A leucine lying exposed on a strand marks the site in play on our target, the basal-body rod modification protein FlgD from Kiloniellaceae. The binder is a nanobody, and both chains are numbered sequentially, with no antibody scheme. Every structure and binding effect here is a computed prediction, not a measurement.

Target: MTIGSIANAASSNNSTTALNKLSNDLDSFLLILTTQLQNQDPLSPMDSSEFTNQLVQFANVEQAIQQSGYLENLVNLQKSNEVIGAVSYVGKTVEVDHNEFHKEADSGATLKYTLPEGARSATLLVMDDKNDVVSIVPVDAKTGEGSYEWDGKNASGDHFPSGAYSFQINAVDDNNNAIVEGVTYASSGKVTGVEYGDGKTILQMGSVQVDLSKVKAVTESSAQGS

Starting binder: EVQLVESGGGLVQPGGSLRLSCAASGFTLSFYIMAWFRQAPGKEREGVSGIQSLLGITYYADSVKGRFTISSDNAKNTVYLQMNSLRPEDTAVYYCARSRGLQFKKNFEDEMDYWGKGTLVTVSS

A model of the two together, with the target as the first chain:
Amino acid sequence: MTIGSIANAASSNNSTTALNKLSNDLDSFLLILTTQLQNQDPLSPMDSSEFTNQLVQFANVEQAIQQSGYLENLVNLQKSNEVIGAVSYVGKTVEVDHNEFHKEADSGATLKYTLPEGARSATLLVMDDKNDVVSIVPVDAKTGEGSYEWDGKNASGDHFPSGAYSFQINAVDDNNNAIVEGVTYASSGKVTGVEYGDGKTILQMGSVQVDLSKVKAVTESSAQGS
Amino acid sequence: EVQLVESGGGLVQPGGSLRLSCAASGFTLSFYIMAWFRQAPGKEREGVSGIQSLLGITYYADSVKGRFTISSDNAKNTVYLQMNSLRPEDTAVYYCARSRGLQFKKNFEDEMDYWGKGTLVTVSS
Repeated sequence: MTIGSIANAASSNNSTTALNKLSNDLDSFLLILTTQLQNQDPLSPMDSSEFTNQLVQFANVEQAIQQSGYLENLVNLQKSNEVIGAVSYVGKTVEVDHNEFHKEADSGATLKYTLPEGARSATLLVMDDKNDVVSIVPVDAKTGEGSYEWDGKNASGDHFPSGAYSFQINAVDDNNNAIVEGVTYASSGKVTGVEYGDGKTILQMGSVQVDLSKVKAVTESSAQGS
Repeated sequence: EVQLVESGGGLVQPGGSLRLSCAASGFTLSFYIMAWFRQAPGKEREGVSGIQSLLGITYYADSVKGRFTISSDNAKNTVYLQMNSLRPEDTAVYYCARSRGLQFKKNFEDEMDYWGKGTLVTVSS
């Protein structure tokens, strides 16, 4: 075990893995050095060049660890600023590039999508949290942006339960063949909370969680009359 | 228990026809996409056709358009693949599969959660 091995490990890994490898390699180096001092072989004395090179490599590893630590602090500061900024969204309505949305007990939702060129017809499906289809709606197959106002009601005119829902578009081309790519989704909802975990800032939108990176627009929360 | 059982494979001469059947049990066809895949010797498995019977939407790979027709019989819980004008390059093991979702996607094979064991189709003179 040499200082060169420690330096290479530190330069080849992220800072947490590199620190673990450095700690293990340093312990091994100190053990070997101590053992050599205790049992010194007069026929193979330590070369001063080799010792100097290993000290230089150890210094290089320590500098790399320090630089990596500065980068981690900068990333953590940026994440803290991101969370602080995201907290200002609480109580506001955001539009997200996401196909899940929260339905309130007495309202529906605005469902936005884009269609690629070549769509001849398109159908929007709304599904509940068990992936059961609760609404089937033909929509305009126009290329580009489209919107559908889902009323959130069953055939009897009663609202579906509040909770998480999702939607998708099934489109076919002029050859009546399914279109398999080029459809995108957006939904809007009120932000009810913010969480940070696993390096990601998550918006809570009722019963739905969305990565902050998917936010497309922020608007003032509208006062909701029924 | 979800099961998919293919049948109808066999030996056929070029230009001939075969009809494959996929009998499904443990679920209702209309809530899923059902698909046919094939794997020729020494090649990767490829999608052939799919059907989403809720909306009557079908998908065909370019190599089989106009020759193959997918259909379903919801009363028998069975999906069919009618293969006409068969060519030697259609020789493969044909698999029936079920998707969890109701949308056809580019990475179609990755969406399948249950597979049949396959039925061999040989097109040879």

Each step makes one or more swaps in the parent, the best design so far.

Q: With serine in place of Phe104 in CDR3, how does the binder compare with the parent?

A: It is predicted to bind far worse. The ring rests against target Ala178, and with serine the binder cannot be placed reliably. This parent may depend on that nonpolar contact, and it stays as it is.

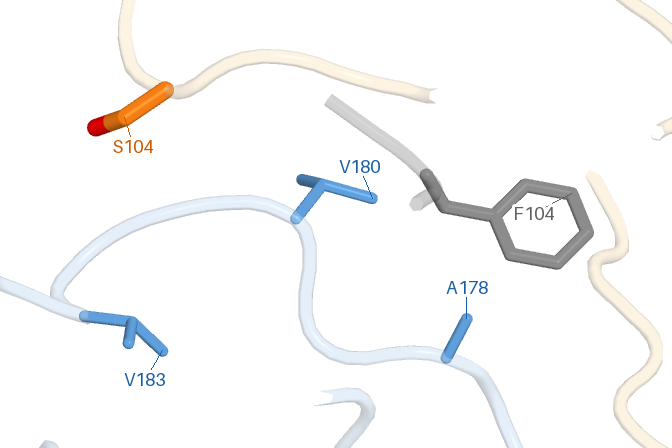
Serine in place of Phe104 near target Ala178, Val180 and Val183, with the old side chain gray, the new one orange and target residues blue. The close-ups each come from a single predicted structure, whose polar contacts are dashed; some don't hold up in repeat predictions, and the text doesn't count them.

Q: How would you rate phenylalanine in place of Leu102, also in CDR3?

A: Very harmful to predicted binding. The leucine touches target Leu125 while its backbone hydrogen-bonds to target Gln168. The variant finds no dependable position, perhaps because a rigid ring fits poorly here. Leucine stays.

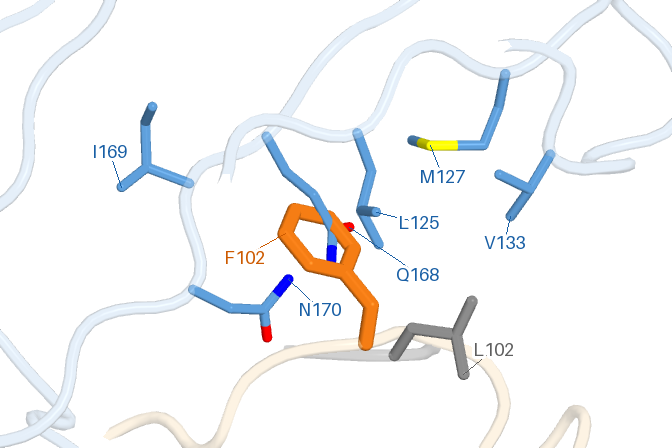
Phenylalanine in place of Leu102 near target Leu125, Met127 and Gln168.

Q: Would serine in place of Lys105 and glutamate in place of Lys106 make binding weaker or stronger?

A: Much weaker, by prediction, so both CDR3 swaps are dropped. Lys105 only grazes target Val180, but Lys106 makes a backbone hydrogen bond with it and a salt bridge with target Glu181. Setting acid against acid could explain why the variant has no clear placement, though neither swap is tested alone.

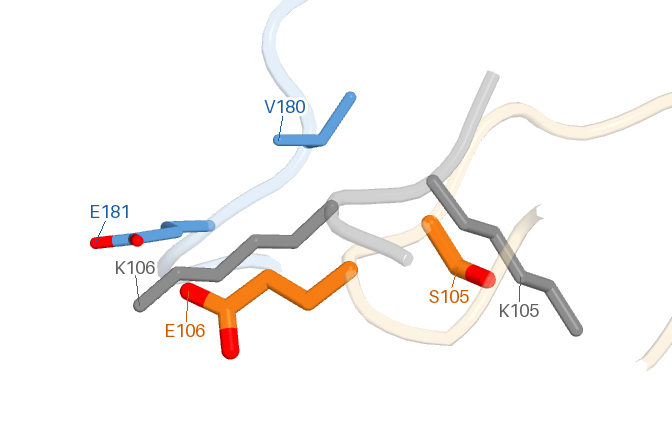
Serine in place of Lys105 and glutamate in place of Lys106 near target Val180 and Glu181.

Q: Would glycine in place of Leu29 in CDR1 improve our hit?

A: Yes, a predicted improvement, and this becomes the parent. Neither residue keeps a contact with the target, so the effect looks indirect: glycine may let the loop settle differently. Binder Phe31 now meets target Asp132 and Val133, and binder Leu54 reaches target Leu125, while binder Leu55 lets go of target Leu125 and Asn170.

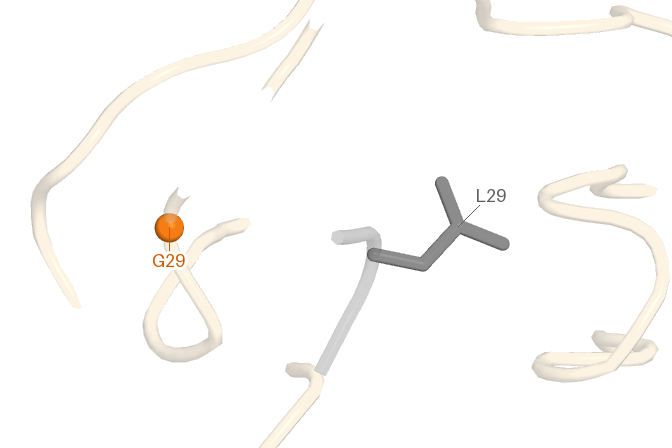
Glycine in place of Leu29, with no target residue near enough to draw.

Q: Is there any binding penalty from tryptophan in place of Phe31 and aspartate in place of Tyr59?

A: Yes, a large predicted penalty, so the parent stands. Tryptophan loses the CDR1 contacts with target Asp132 and Val133. In CDR2, aspartate lies against target Ala178, whereas tyrosine covers target Val180. Backbone hydrogen bonds from binder Tyr60 to target Asn177 and binder Lys106 to target Val180 also go, although binder Leu55 regains target Asn170. An oversized ring, a charge beside nonpolar residues, or both could be responsible.

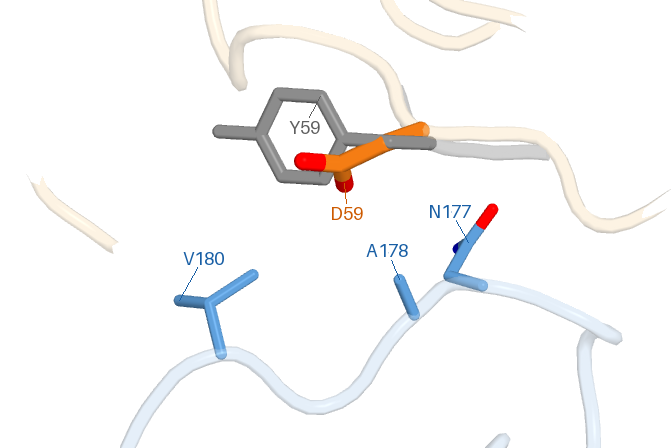
Aspartate in place of Tyr59 near target Asn177, Ala178 and Val180.

Q: With alanine in place of Phe31 and asparagine in place of Lys105, how does binding compare?

A: It is computed to be far worse, and neither swap is kept. Alanine only brushes target Asn131 and Val133, and binder Leu54 loses target Leu125 and Ile136, though the backbone of binder Arg100 gains a hydrogen bond to target Asn131. Position 105 skims target Val180 either way, which makes the missing ring the likelier cause, without proving it.

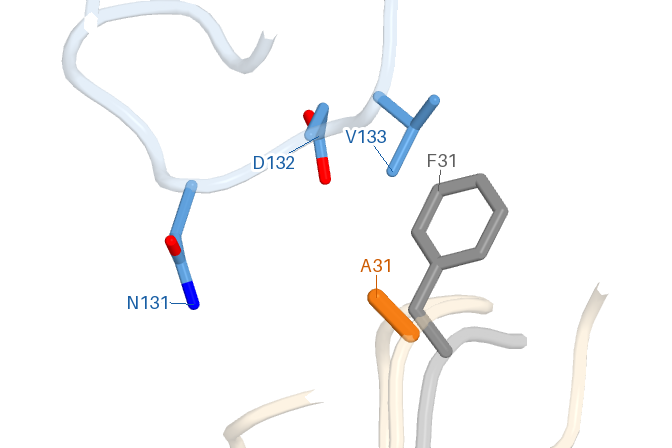
Alanine in place of Phe31 near target Asn131, Asp132 and Val133.

Q: How would you rate serine in place of Leu55 in CDR2?

A: Very harmful, the prediction says. Leucine leans on target Thr123, and the serine variant has no trustworthy placement. A small polar side chain probably cannot cover the strand surface as leucine does. The parent is retained.

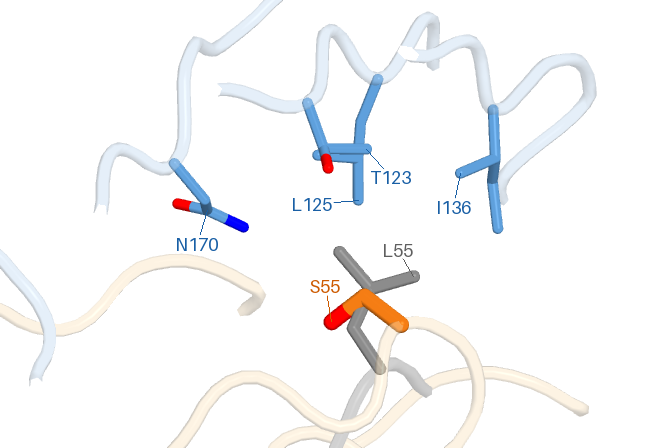
Serine in place of Leu55 near target Thr123, Leu125, Ile136 and Asn170.

Q: Would arginine in place of Ser30 and tyrosine in place of Phe31 give weaker binding or stronger?

A: Stronger, as modelled, and both CDR1 swaps enter the parent. Tyrosine keeps the ring's contacts with target Asp132 and Val133, position 30 has no lasting contact before or after, and binder Leu55 picks up target Asn170. A hydroxyl may suit this polar target loop, but the contacts do not show which swap matters.

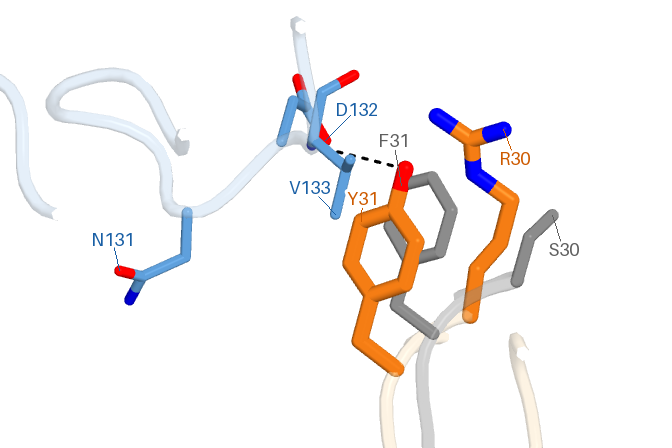
Arginine in place of Ser30 and tyrosine in place of Phe31, with target Asn131, Asp132 and Val133.

Q: Would phenylalanine in place of both Tyr59 and Leu102 improve our hit?

A: No, it is a predicted setback, and the parent stands. Position 59 still covers target Val180 without its hydroxyl. The ring at 102 keeps target Leu125 and adds Val133, but loses the backbone hydrogen bond that Leu102 makes to target Asn170 in this parent. Binder Gln52 gains a hydrogen bond to that asparagine, apparently without making up the difference.

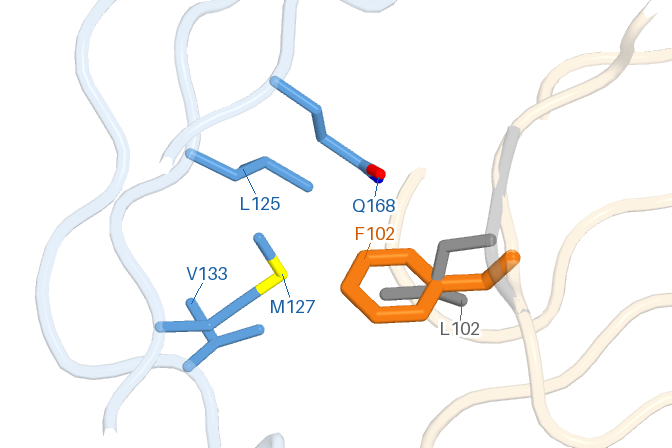
Phenylalanine in place of Leu102 near target Leu125, Met127, Val133 and Gln168.

Q: Any binding penalty from phenylalanine in place of Leu102 on its own?

A: Yes, a penalty is predicted, so Leu102 remains. The ring touches target Leu125, Met127, Val133 and Gln168, yet the backbone bond to target Asn170 again disappears. This swap could therefore account for the previous setback. Its bulk may push the backbone out of position, a reminder that touching more surface need not mean fitting better.

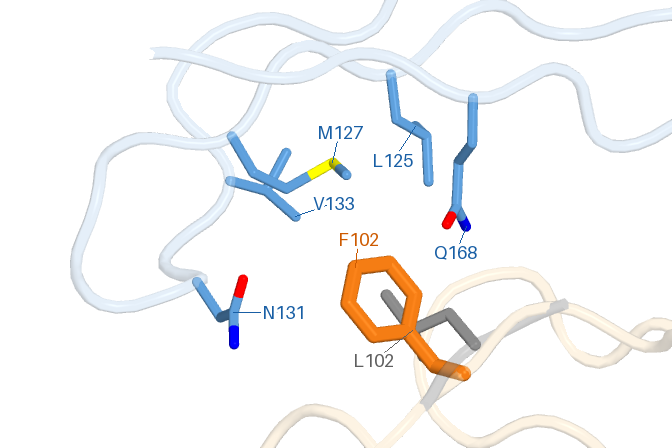
Phenylalanine in place of Leu102 near target Leu125, Met127, Asn131, Val133 and Gln168.

Q: With aspartate in place of Gly29 and lysine in place of Asp110, how does the binder compare?

A: It is expected to bind comparably, and the parent is kept. Neither the CDR1 position nor the CDR3 position holds a target contact, before or after. Unless the swaps offset each other, the earlier gain at 29 may owe more to removing leucine than to glycine's flexibility.

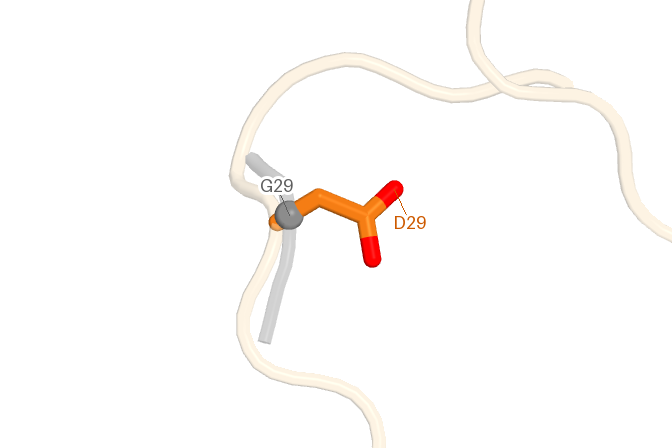
Aspartate in place of Gly29, with no target residue near enough to draw.

Q: How would you rate isoleucine in place of Thr58 in CDR2?

A: Neutral for predicted binding, so threonine stays. Both residues form a backbone-to-backbone hydrogen bond with target Ala178. That bond uses no side-chain atoms, which probably explains the tolerance.

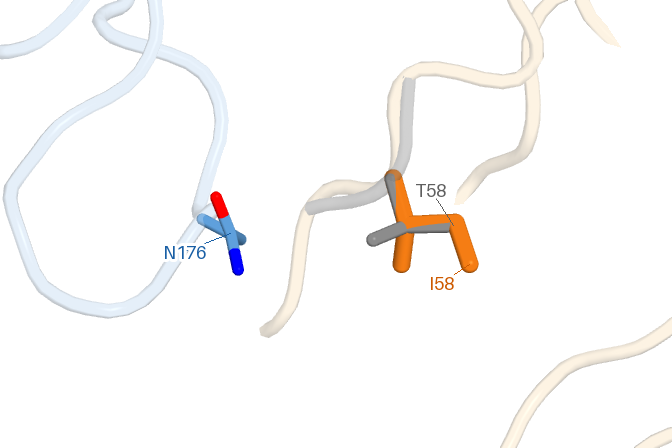
Isoleucine in place of Thr58 near target Asn176.

Q: Would proline in place of Leu55 make binding weaker or stronger?

A: Far weaker, by prediction, and the swap is discarded. Leucine lies against target Thr123 and Asn170, while the proline variant cannot be positioned with confidence. Like serine, proline lacks leucine's reach, and its constrained backbone may also distort CDR2.

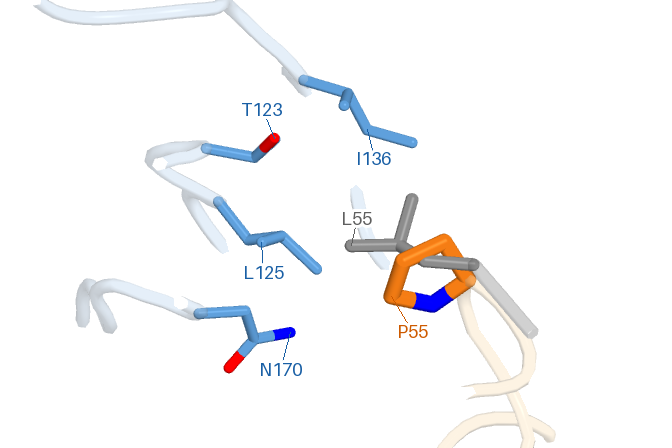
Proline in place of Leu55 near target Thr123, Leu125, Ile136 and Asn170.

Q: Would serine in place of Phe104 improve the present parent?

A: Yes, predicted binding improves, and the swap is kept. Where the ring touches target Ala178, serine instead hydrogen-bonds to the backbone of target Val183 and Tyr185, and the whole binder shifts. Its Arg30 gains backbone hydrogen bonds with target Asn131 and Asp132. Its Tyr31 moves from target Asp132 and Val133 onto Leu125, which binder Leu54 leaves. The same swap fares very badly in the starting binder, so the intervening CDR1 swaps probably make this arrangement accessible.

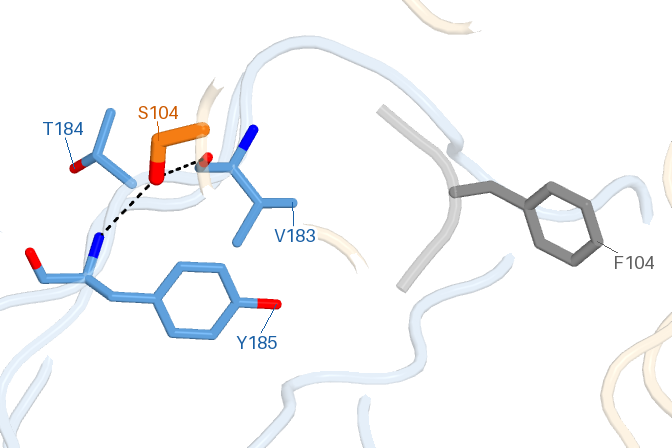
Serine in place of Phe104 near target Val183, Thr184 and Tyr185.

The best design overall carries Gly29, Arg30, Tyr31 and Ser104. It is predicted to bind far better than the start, with a confidently modelled interface.

Final binder: EVQLVESGGGLVQPGGSLRLSCAASGFTGRYYIMAWFRQAPGKEREGVSGIQSLLGITYYADSVKGRFTISSDNAKNTVYLQMNSLRPEDTAVYYCARSRGLQSKKNFEDEMDYWGKGTLVTVSS

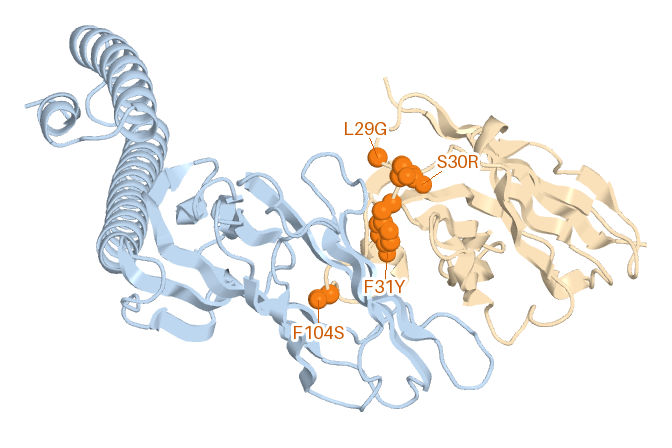
The final complex, with the target pale blue, the binder pale orange and side chains that differ from the start as orange spheres.

For this target, the predictions favor nonpolar and aromatic side chains across its strands, bordered by backbone hydrogen bonds to its loops. In CDR1, binder Tyr31 covers target Leu125 and Met127 and hydrogen-bonds to target Gln168 and Asn170. A single aromatic ring seems the best size there, though every swap at 31 comes paired with another. In CDR2, they favor leucine at 55 against target Thr123 and Asn170, with binder Ile57 on target Val172 and Ala178 and binder Tyr59 on target Val180. Binder positions 30, 58 and 60 contribute through their backbones.

In CDR3, the predictions favor leucine at 102, whose backbone finally bonds to target Gln168, and serine at 104, provided the CDR1 swaps are present. They argue against serine or proline at 55 and phenylalanine at 102. Less certainly, since the evidence comes from paired swaps, they also argue against alanine or tryptophan at 31 and acidic side chains at 59 or 106.